A surface rich in glycine gives a binder few side chains to grip. This site on a DUF3060 domain-containing protein from the Brucella/Ochrobactrum group mixes such exposed backbone with glutamates and scattered hydrophobic groups, so a nanobody must fit closely without leaving buried polar atoms unpaired.

Target sequence: MLKIALLAGSLTLLAAPSSFADEQTIEGVGLGREITCTSGDVGIYGAENNVKLKGECGHVTIHGVSHTVTFENARKLSVSGTDNTVSGGATQNLIVEVSNNQVTATLKKGTDPSILEVSGAENIVNVKVDGPSQFDVSGANHQVTWSLAGGSAEPTISISGADNDVTKAE

Starting nanobody: EVQLVESGGGLVQPGGSLTLSCAASGFTVGISPMAWYRQAPGKKRELVAGINTDGSTVYMDSVKGRFTISRDNAKNSVYLQMNSLRAEDTAVYYCAAQSGLGGYKFYWGQGTLVTVSS

Modelled complex:
């Protein structure tokens, strides 16, 4: 009786339909989209897409060329490719790689310290740090500017590679 | 291995026409967004035209009404028909794609030169 009810309960996923309906991939050229997240993941691929992310997203992945993306909250934000512009609110983990990306965000810890990883070449990253954080900046010719929110601890910073500029603002 | 090979560039007079071709291998054109970019000397590479999997298209303003992007799924190819060419259309033209296969990498061809000169 209880064993059958557990199996029937597992088979009846009707109780949680909407959270999984918001997980999606945007793949195209020159698309304009506005997406409301409800904890789901979002992938943005192709070129020249203009995407506005509302609400609380899971893992947001931005791959490709010359995307313009705004977001409010993402558990993890990964920016890869070339000439992407990403700006917004808060993320716990920020990864910026490949080249010439511009990213502005607040690093806000969850259960663990927030993480910034920057690699590749010529990325420009501006972050406000809200809580304990770790930076790992490698590759070449990055510009990373950071500031502290309301009494936050300074990040633990590791820098390698060539000509990387990691500077506290003001 | 994904490859994009452009052809059809050349010297043309103002007001003339050219058709650029992009032959793709290593992925299926009909299920991937495709684009044409161009780069003139001393300028940044810019989007000229794009075609999405649903057939919707995008064009930069200066080429609207003069250029047409199209695809032929049977030949796994994308085309750019360029009419009413102007001197400012002189550039190296690149075919580009991003495939969801193989880790979402962005691919460029080697380019084909278009020169518009009298």
């Amino acid at each position: 009786m209880l064993k059958i009810a557990l199996l029937a309960g597992s088979l009846t996923l009707l109780a949680a339909p909407s959270s999984f309906a918001d997980e999606q991939t945007i793949e195209g050229v020159g698309l304009g989209r506005e997406i409301t997240c409800t904890s789901g993941d979002v992938g943005i691929y192709g070129a020249e897409n203009n995407v506005k992310l509302k609400g609380e997203c899971g893992h947001v992945t931005i791959h490709g060329v010359s995307h313009t993306v705004t977001f409010e909250n993402a558990r993890k934000l990964s920016v890869s490719g070339t000439d992407n512009t990403v700006s917004g609110g808060a993320t716990q983990n920020l990864i910026v790689e490949v080249s010439n990306n511009q990213v502005t965000a607040t690093l806000k810890k969850g259960t663990d310290p927030s993480i910034l990883e920057v690699s590749g070449a010529e990325n420009i990253v501006n972050v406000k740090v809200d809580g304990p954080s770790q930076f790992d900046v490698s590759g070449a010719n990055h510009q990373v500017t950071w500031s502290l929110a309301g009494g936050s601890a300074e990040p633990t910073i590791s820098i390698s590679g060539a000509d990387n500029d990691v500077t506290k603002a003001e | 291995e994904v490859q994009l090979v452009e052809s059809g560039g050349g010297l043309v007079q103002p007001g003339g026409s050219l058709t650029l071709s992009c032959a793709a291998s290593g992925f299926t054109v009909g299920i991937s967004p495709m684009a044409w970019y161009r780069q003139a000397p001393g300028k940044k590479r810019e989007l000229v035209a794009g075609i999405n999997t649903d057939g919707s298209t995008v064009y930069m303003d200066s080429v609207k009404g003069r250029f047409t992007i199209s695809r032929d799924n049977a030949k796994n190819s994308v085309y750019l028909q360029m009419n009413s060419l102007r001197a400012e259309d002189t550039a190296v033209y690149y075919c580009a794609a991003q495939s969801g296969l193989g880790g979402y990498k962005f691919y460029w061809g080697q380019g084909t030169l278009v020169t518009v000169s009298s």

All structures and outcomes here are computed, and none is confirmed by experiment. Numbering runs sequentially along each chain, with no antibody scheme.

Initially, binder P33, N52 and V58 cover target residues E27 to G30, while binder Q98, Y104 and F106 cover target Y45 to A47. Framework residues Y37, L47 and W108 add further contacts. Each design modifies the parent sequence, meaning the best one so far.

## Design 1

N52Y, Y104M and F106I together come out far behind in the prediction. In the parent sequence, N52 hydrogen-bonds to the backbone of target V29, Y104 rests on target Y45, and F106 covers target G46, A47 and V65. The variant cannot be placed reliably, and no single edit can be blamed.

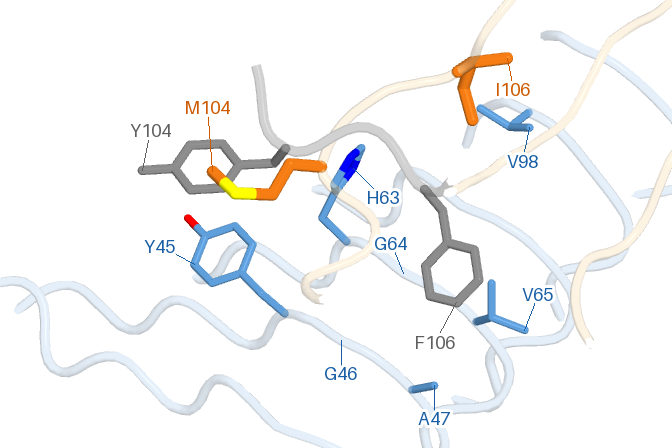
Y104M and F106I near target Y45, A47 and V65, with old side chains gray, new ones orange and target residues blue. Dashes in these pictures mark polar contacts in a single prediction; the description keeps to bonds found in a majority of the models.

## Design 2

Binder edits V29S, V58T and S99V are computed to be unfavorable. Only V58, in CDR2, has steady contacts beforehand, with target V29 and G30. A hydroxyl may suit that nonpolar contact poorly, but the new arrangement is uncertain.

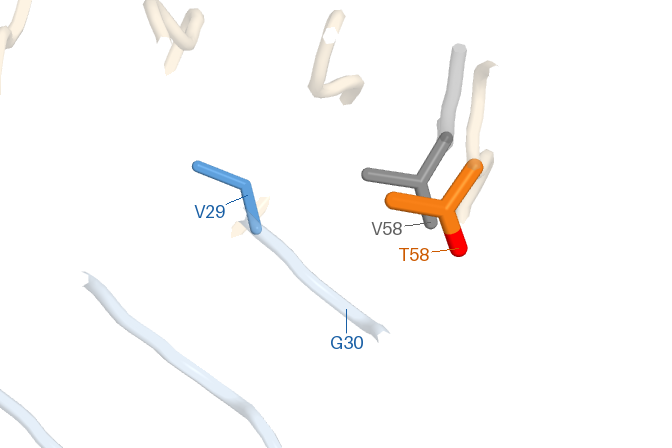
V58T beside target V29 and G30.

## Design 3

With Q98L, the nanobody is predicted to bind better. This CDR3 position gives up contact with target Y45 and a hydrogen bond to the G46 backbone, keeps touching G46, and reaches target V29. The hydrophobic pairing plausibly repays the lost bond. Q98L is carried forward.

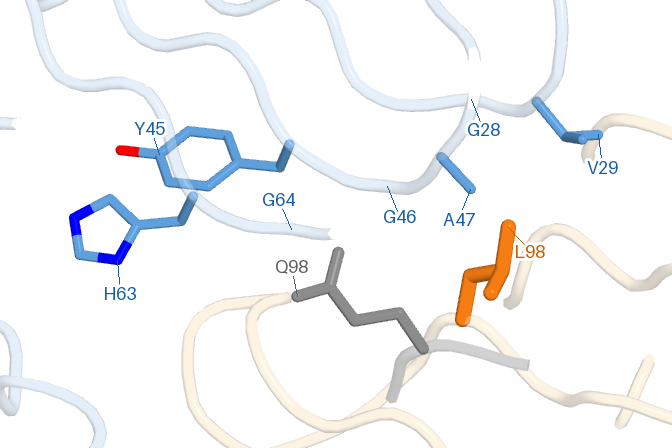
Q98L among target V29, Y45 and G46.

## Design 4

S56F, L98I and G103S are predicted to be tolerated, with no clear gain. F56 firms up a marginal contact with target L31, but I98 loses target V29 and S103 holds no steady contact. These effects may cancel, and the parent sequence stays.

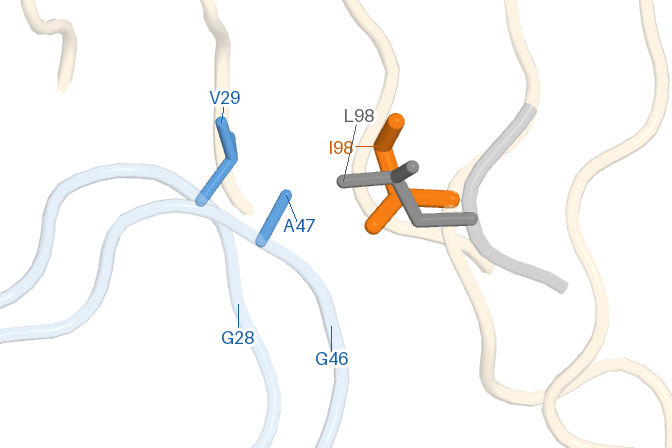
L98I near target V29 and G46.

## Design 5

N52G with K105M underperforms badly in silico. No dependable pose emerges. Glycine removes the CDR2 side chain that meets target G28 and the V29 backbone, a likelier cause than replacing K105, which has no steady partner.

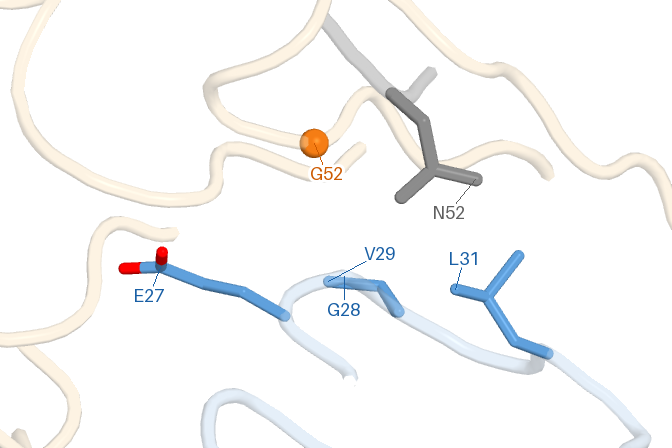
N52G beside target G28 and V29.

## Design 6

N52Q and G100R come out ahead in the prediction. Q52 keeps the bond to the target V29 backbone and reaches target L31, while R100 in CDR3 forms a salt bridge with target E27. Binder Y104 also gains a hydrogen bond to E27. Pairing that carboxylate probably helps, and both edits enter the parent sequence.

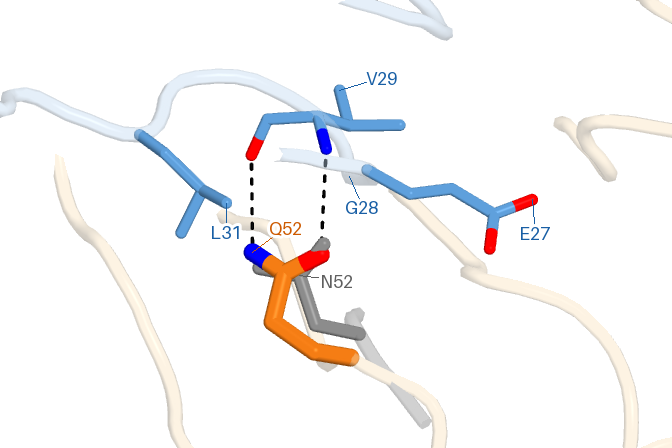
N52Q with target G28, V29 and L31.

## Design 7

L98Q, S99V and R100Y are predicted to be severely damaging. They remove the leucine against target V29 and the positive charge facing target E27. What replaces those contacts is unclear, because the binder's placement is unreliable.

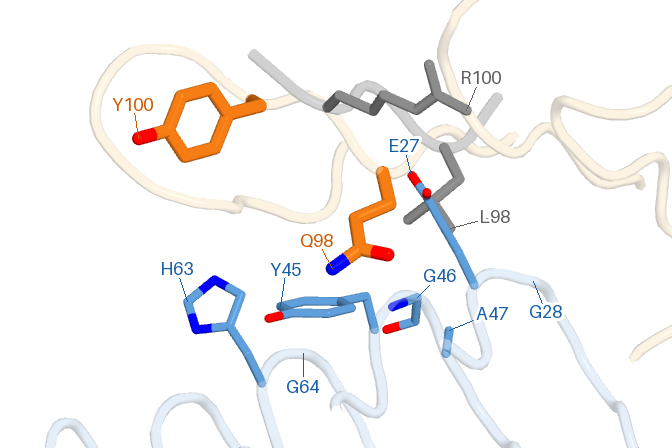
L98Q and R100Y near target E27, Y45 and G46.

## Design 8

L98Q alone falls behind in the prediction. Glutamine regains the bond to the target G46 backbone but leaves target V29, and binder Y104 loses its bond to target E27. In this setting, as in design 3, leucine's packing seems worth more.

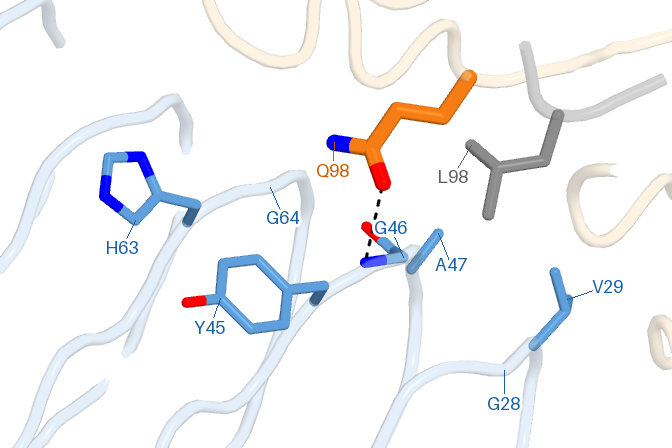
L98Q among target V29, Y45 and G46.

## Design 9

The combination of P33A, L98I and R100N is computed to be strongly unfavorable. A33 adds contact with target V29 and I98 with target A47, but the salt bridge to target E27 becomes a hydrogen bond from neutral N100. Losing the charge, or proline's rigidity in CDR1, may outweigh the extra packing.

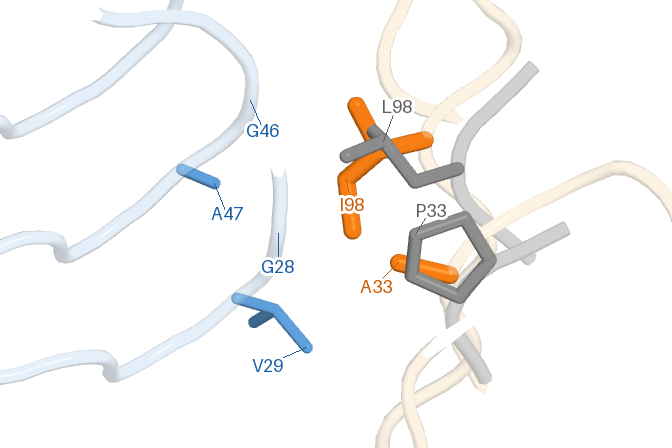
L98I and P33A near target G28, V29 and A47.

## Design 10

L98Q with S99V comes out about level in the prediction and is not kept. Q98 now hydrogen-bonds to target E27 as well as the G46 backbone. Comparison with design 8 suggests that valine offsets the cost of L98Q. Since V99 has no steady target contact, it may act by shaping CDR3.

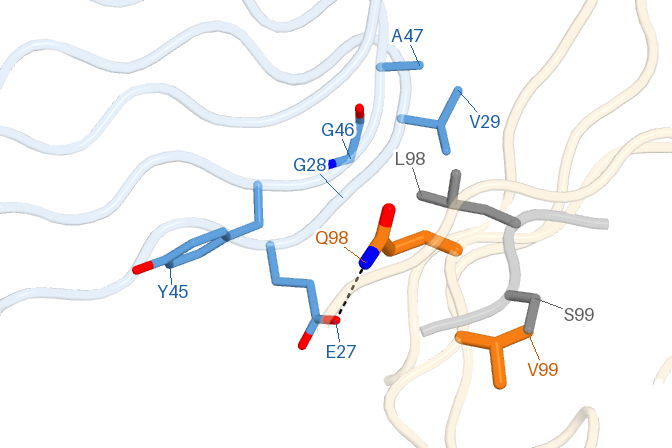
L98Q and S99V with target E27 and G46.

## Design 11

With V58W, L98F and R100D, the nanobody is predicted to bind far worse. Its pose is unresolved, but aspartate could repel target E27, which arginine attracts, and the larger rings could crowd target G30 and G46.

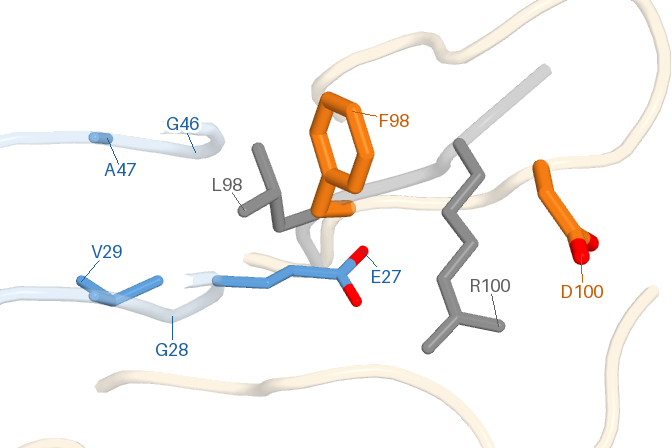
L98F and R100D overlaid on the parent pose, near target E27, V29 and G46.

## Design 12

Q52N underperforms in silico. The shorter amide keeps its bond to the target V29 backbone but loses target G28. Binder L98 also leaves target V29, and Y104 loses its bond to target E27, so the cost may be spread across the interface.

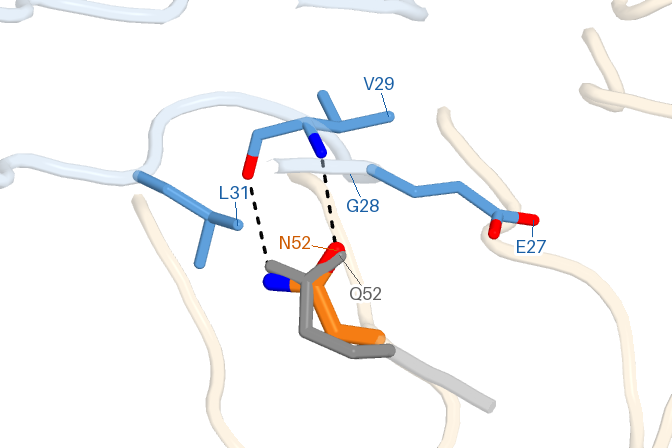
Q52N beside target G28, V29 and L31.

## Design 13

A35Q and F106L land far behind in the prediction. Q35 presses on target V29, which alanine only grazes, while L106 keeps target A47 but loses V29. Trading an aromatic neighbor for a polar one may suit that valine poorly.

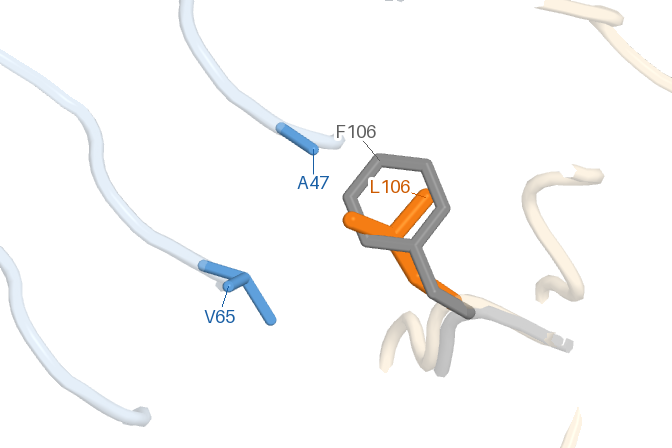
F106L near target A47 and V65, with the old binder overlaid on the new pose.

## Design 14

P33E and Y104T are predicted to be highly damaging. Threonine removes a side chain that spans target E27, Y45, G46 and H63, and glutamate puts negative charge where proline meets target G28, next to E27. Either could explain the lack of a credible pose.

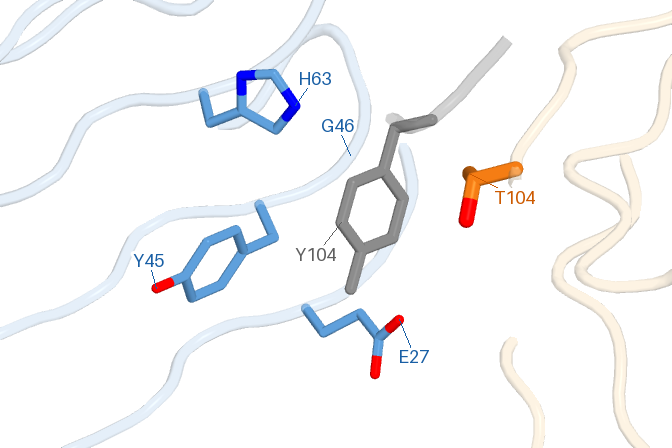
Y104T overlaid on the parent pose, with target E27, Y45 and H63.

## Design 15

A35I, V58S and L98Y are computed to be very unfavorable. Two binder side chains near target V29 grow, while the one on target G30 shrinks and turns polar. Crowding is plausible, though the complex is too uncertain to show it.

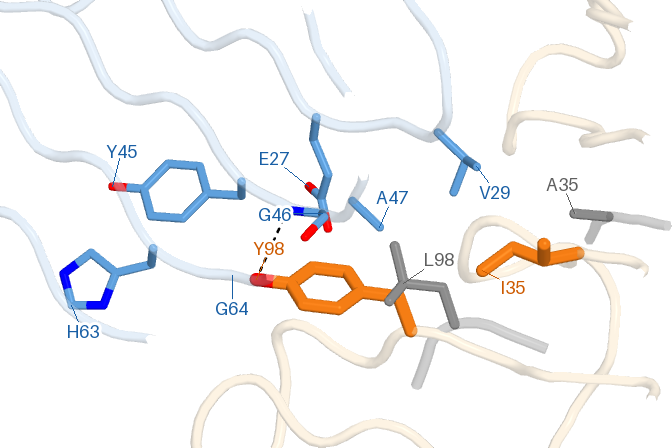
L98Y and A35I near target V29, Y45 and G46.

## Design 16

Q52N, L98Q and S99V together outperform the parent sequence in silico, and all are carried forward. The pose shifts. Q98 bonds to target E27 and the G46 backbone while lying against Y45, and N52 retains the bond to the target V29 backbone. Binder A35 and V58 close in on V29, although Y104 loses its bond to target E27.

Q52N is unfavorable alone, yet it is all that separates this design from design 10. The shorter amide may suit the shifted pose, which shows why effects cannot simply be added.

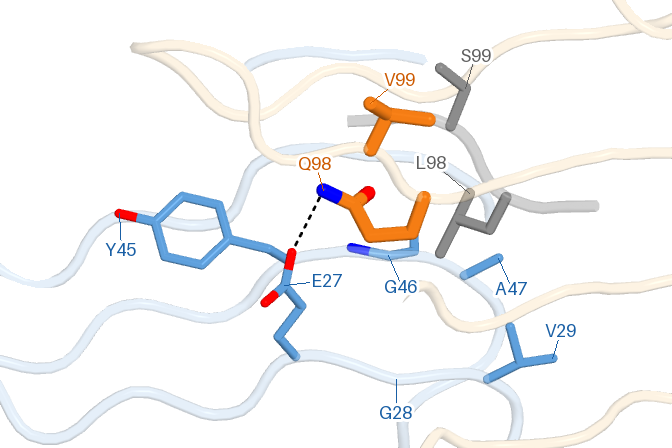
L98Q and S99V among target E27, Y45 and G46.

## Design 17

A35M with F106Q comes out far behind in the prediction. M35 still touches target V29, but Q106 keeps only target V65, losing G46 and A47. Binder Q98 also lets go of target E27. The missing ring or the added bulk may disturb the fit.

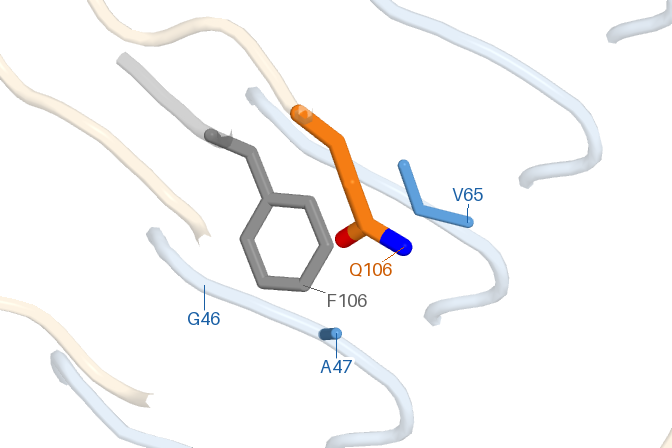
F106Q beside target G46, A47 and V65.

## Design 18

G50W, N52L and Y104W underperform by a wide margin in silico. Leucine's side chain cannot bond to the target V29 backbone, and tryptophan may not fit where G50 skims that valine or where Y104 meets target E27 and Y45. With no trustworthy pose, these remain inferences.

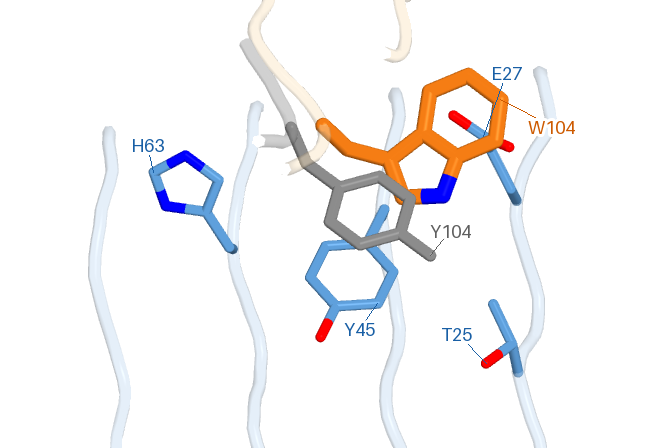
Y104W overlaid on the parent pose, near target T25, E27, Y45 and H63.

## What the predictions favor

Design 16 is the best overall: EVQLVESGGGLVQPGGSLTLSCAASGFTVGISPMAWYRQAPGKKRELVAGINTDGSTVYMDSVKGRFTISRDNAKNSVYLQMNSLRAEDTAVYYCAAQVRLGGYKFYWGQGTLVTVSS

It is predicted to bind far better than the start, with moderate confidence in the modelled interface. Its only net edits are S99V and G100R.

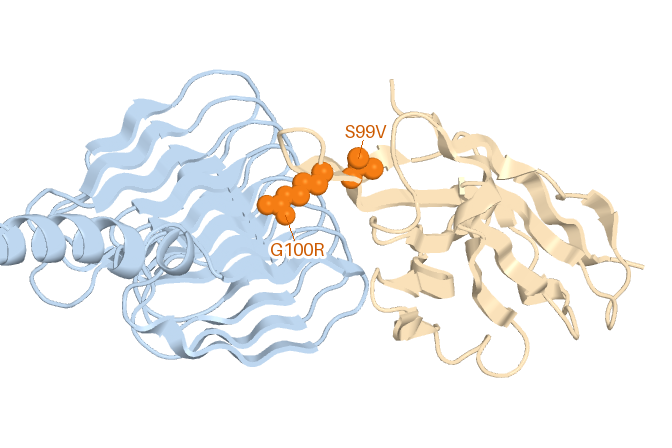
The whole final complex, with the target pale blue, the binder pale orange, and V99 and R100 as orange spheres.

The predictions favor binder amides that pair with exposed target backbone, at position 52 for V29 and position 98 for G46. These choices are coupled: N52 and Q98 do best alongside V99, whereas Q52 and L98 are preferred with S99 and R100. Arginine is favored at 100, plausibly for its charge near target E27, although that salt bridge is not among the final model's contacts.

Around these, the favored interface keeps aromatic rings, Y104 against target E27 and Y45, and F106 over target G46, A47 and V65. Compact nonpolar P33, A35 and V58 follow target E27 to G30. From the framework, Y37 bonds to target E48, L47 meets target V29, and W108 meets target V65.

The predictions argue against bulk at binder positions 35 and 50, acidic residues near target E27, and losing the amide at 52 or the rings at 104 and 106. Those warnings all rest on combined edits, so each is tentative for a single position.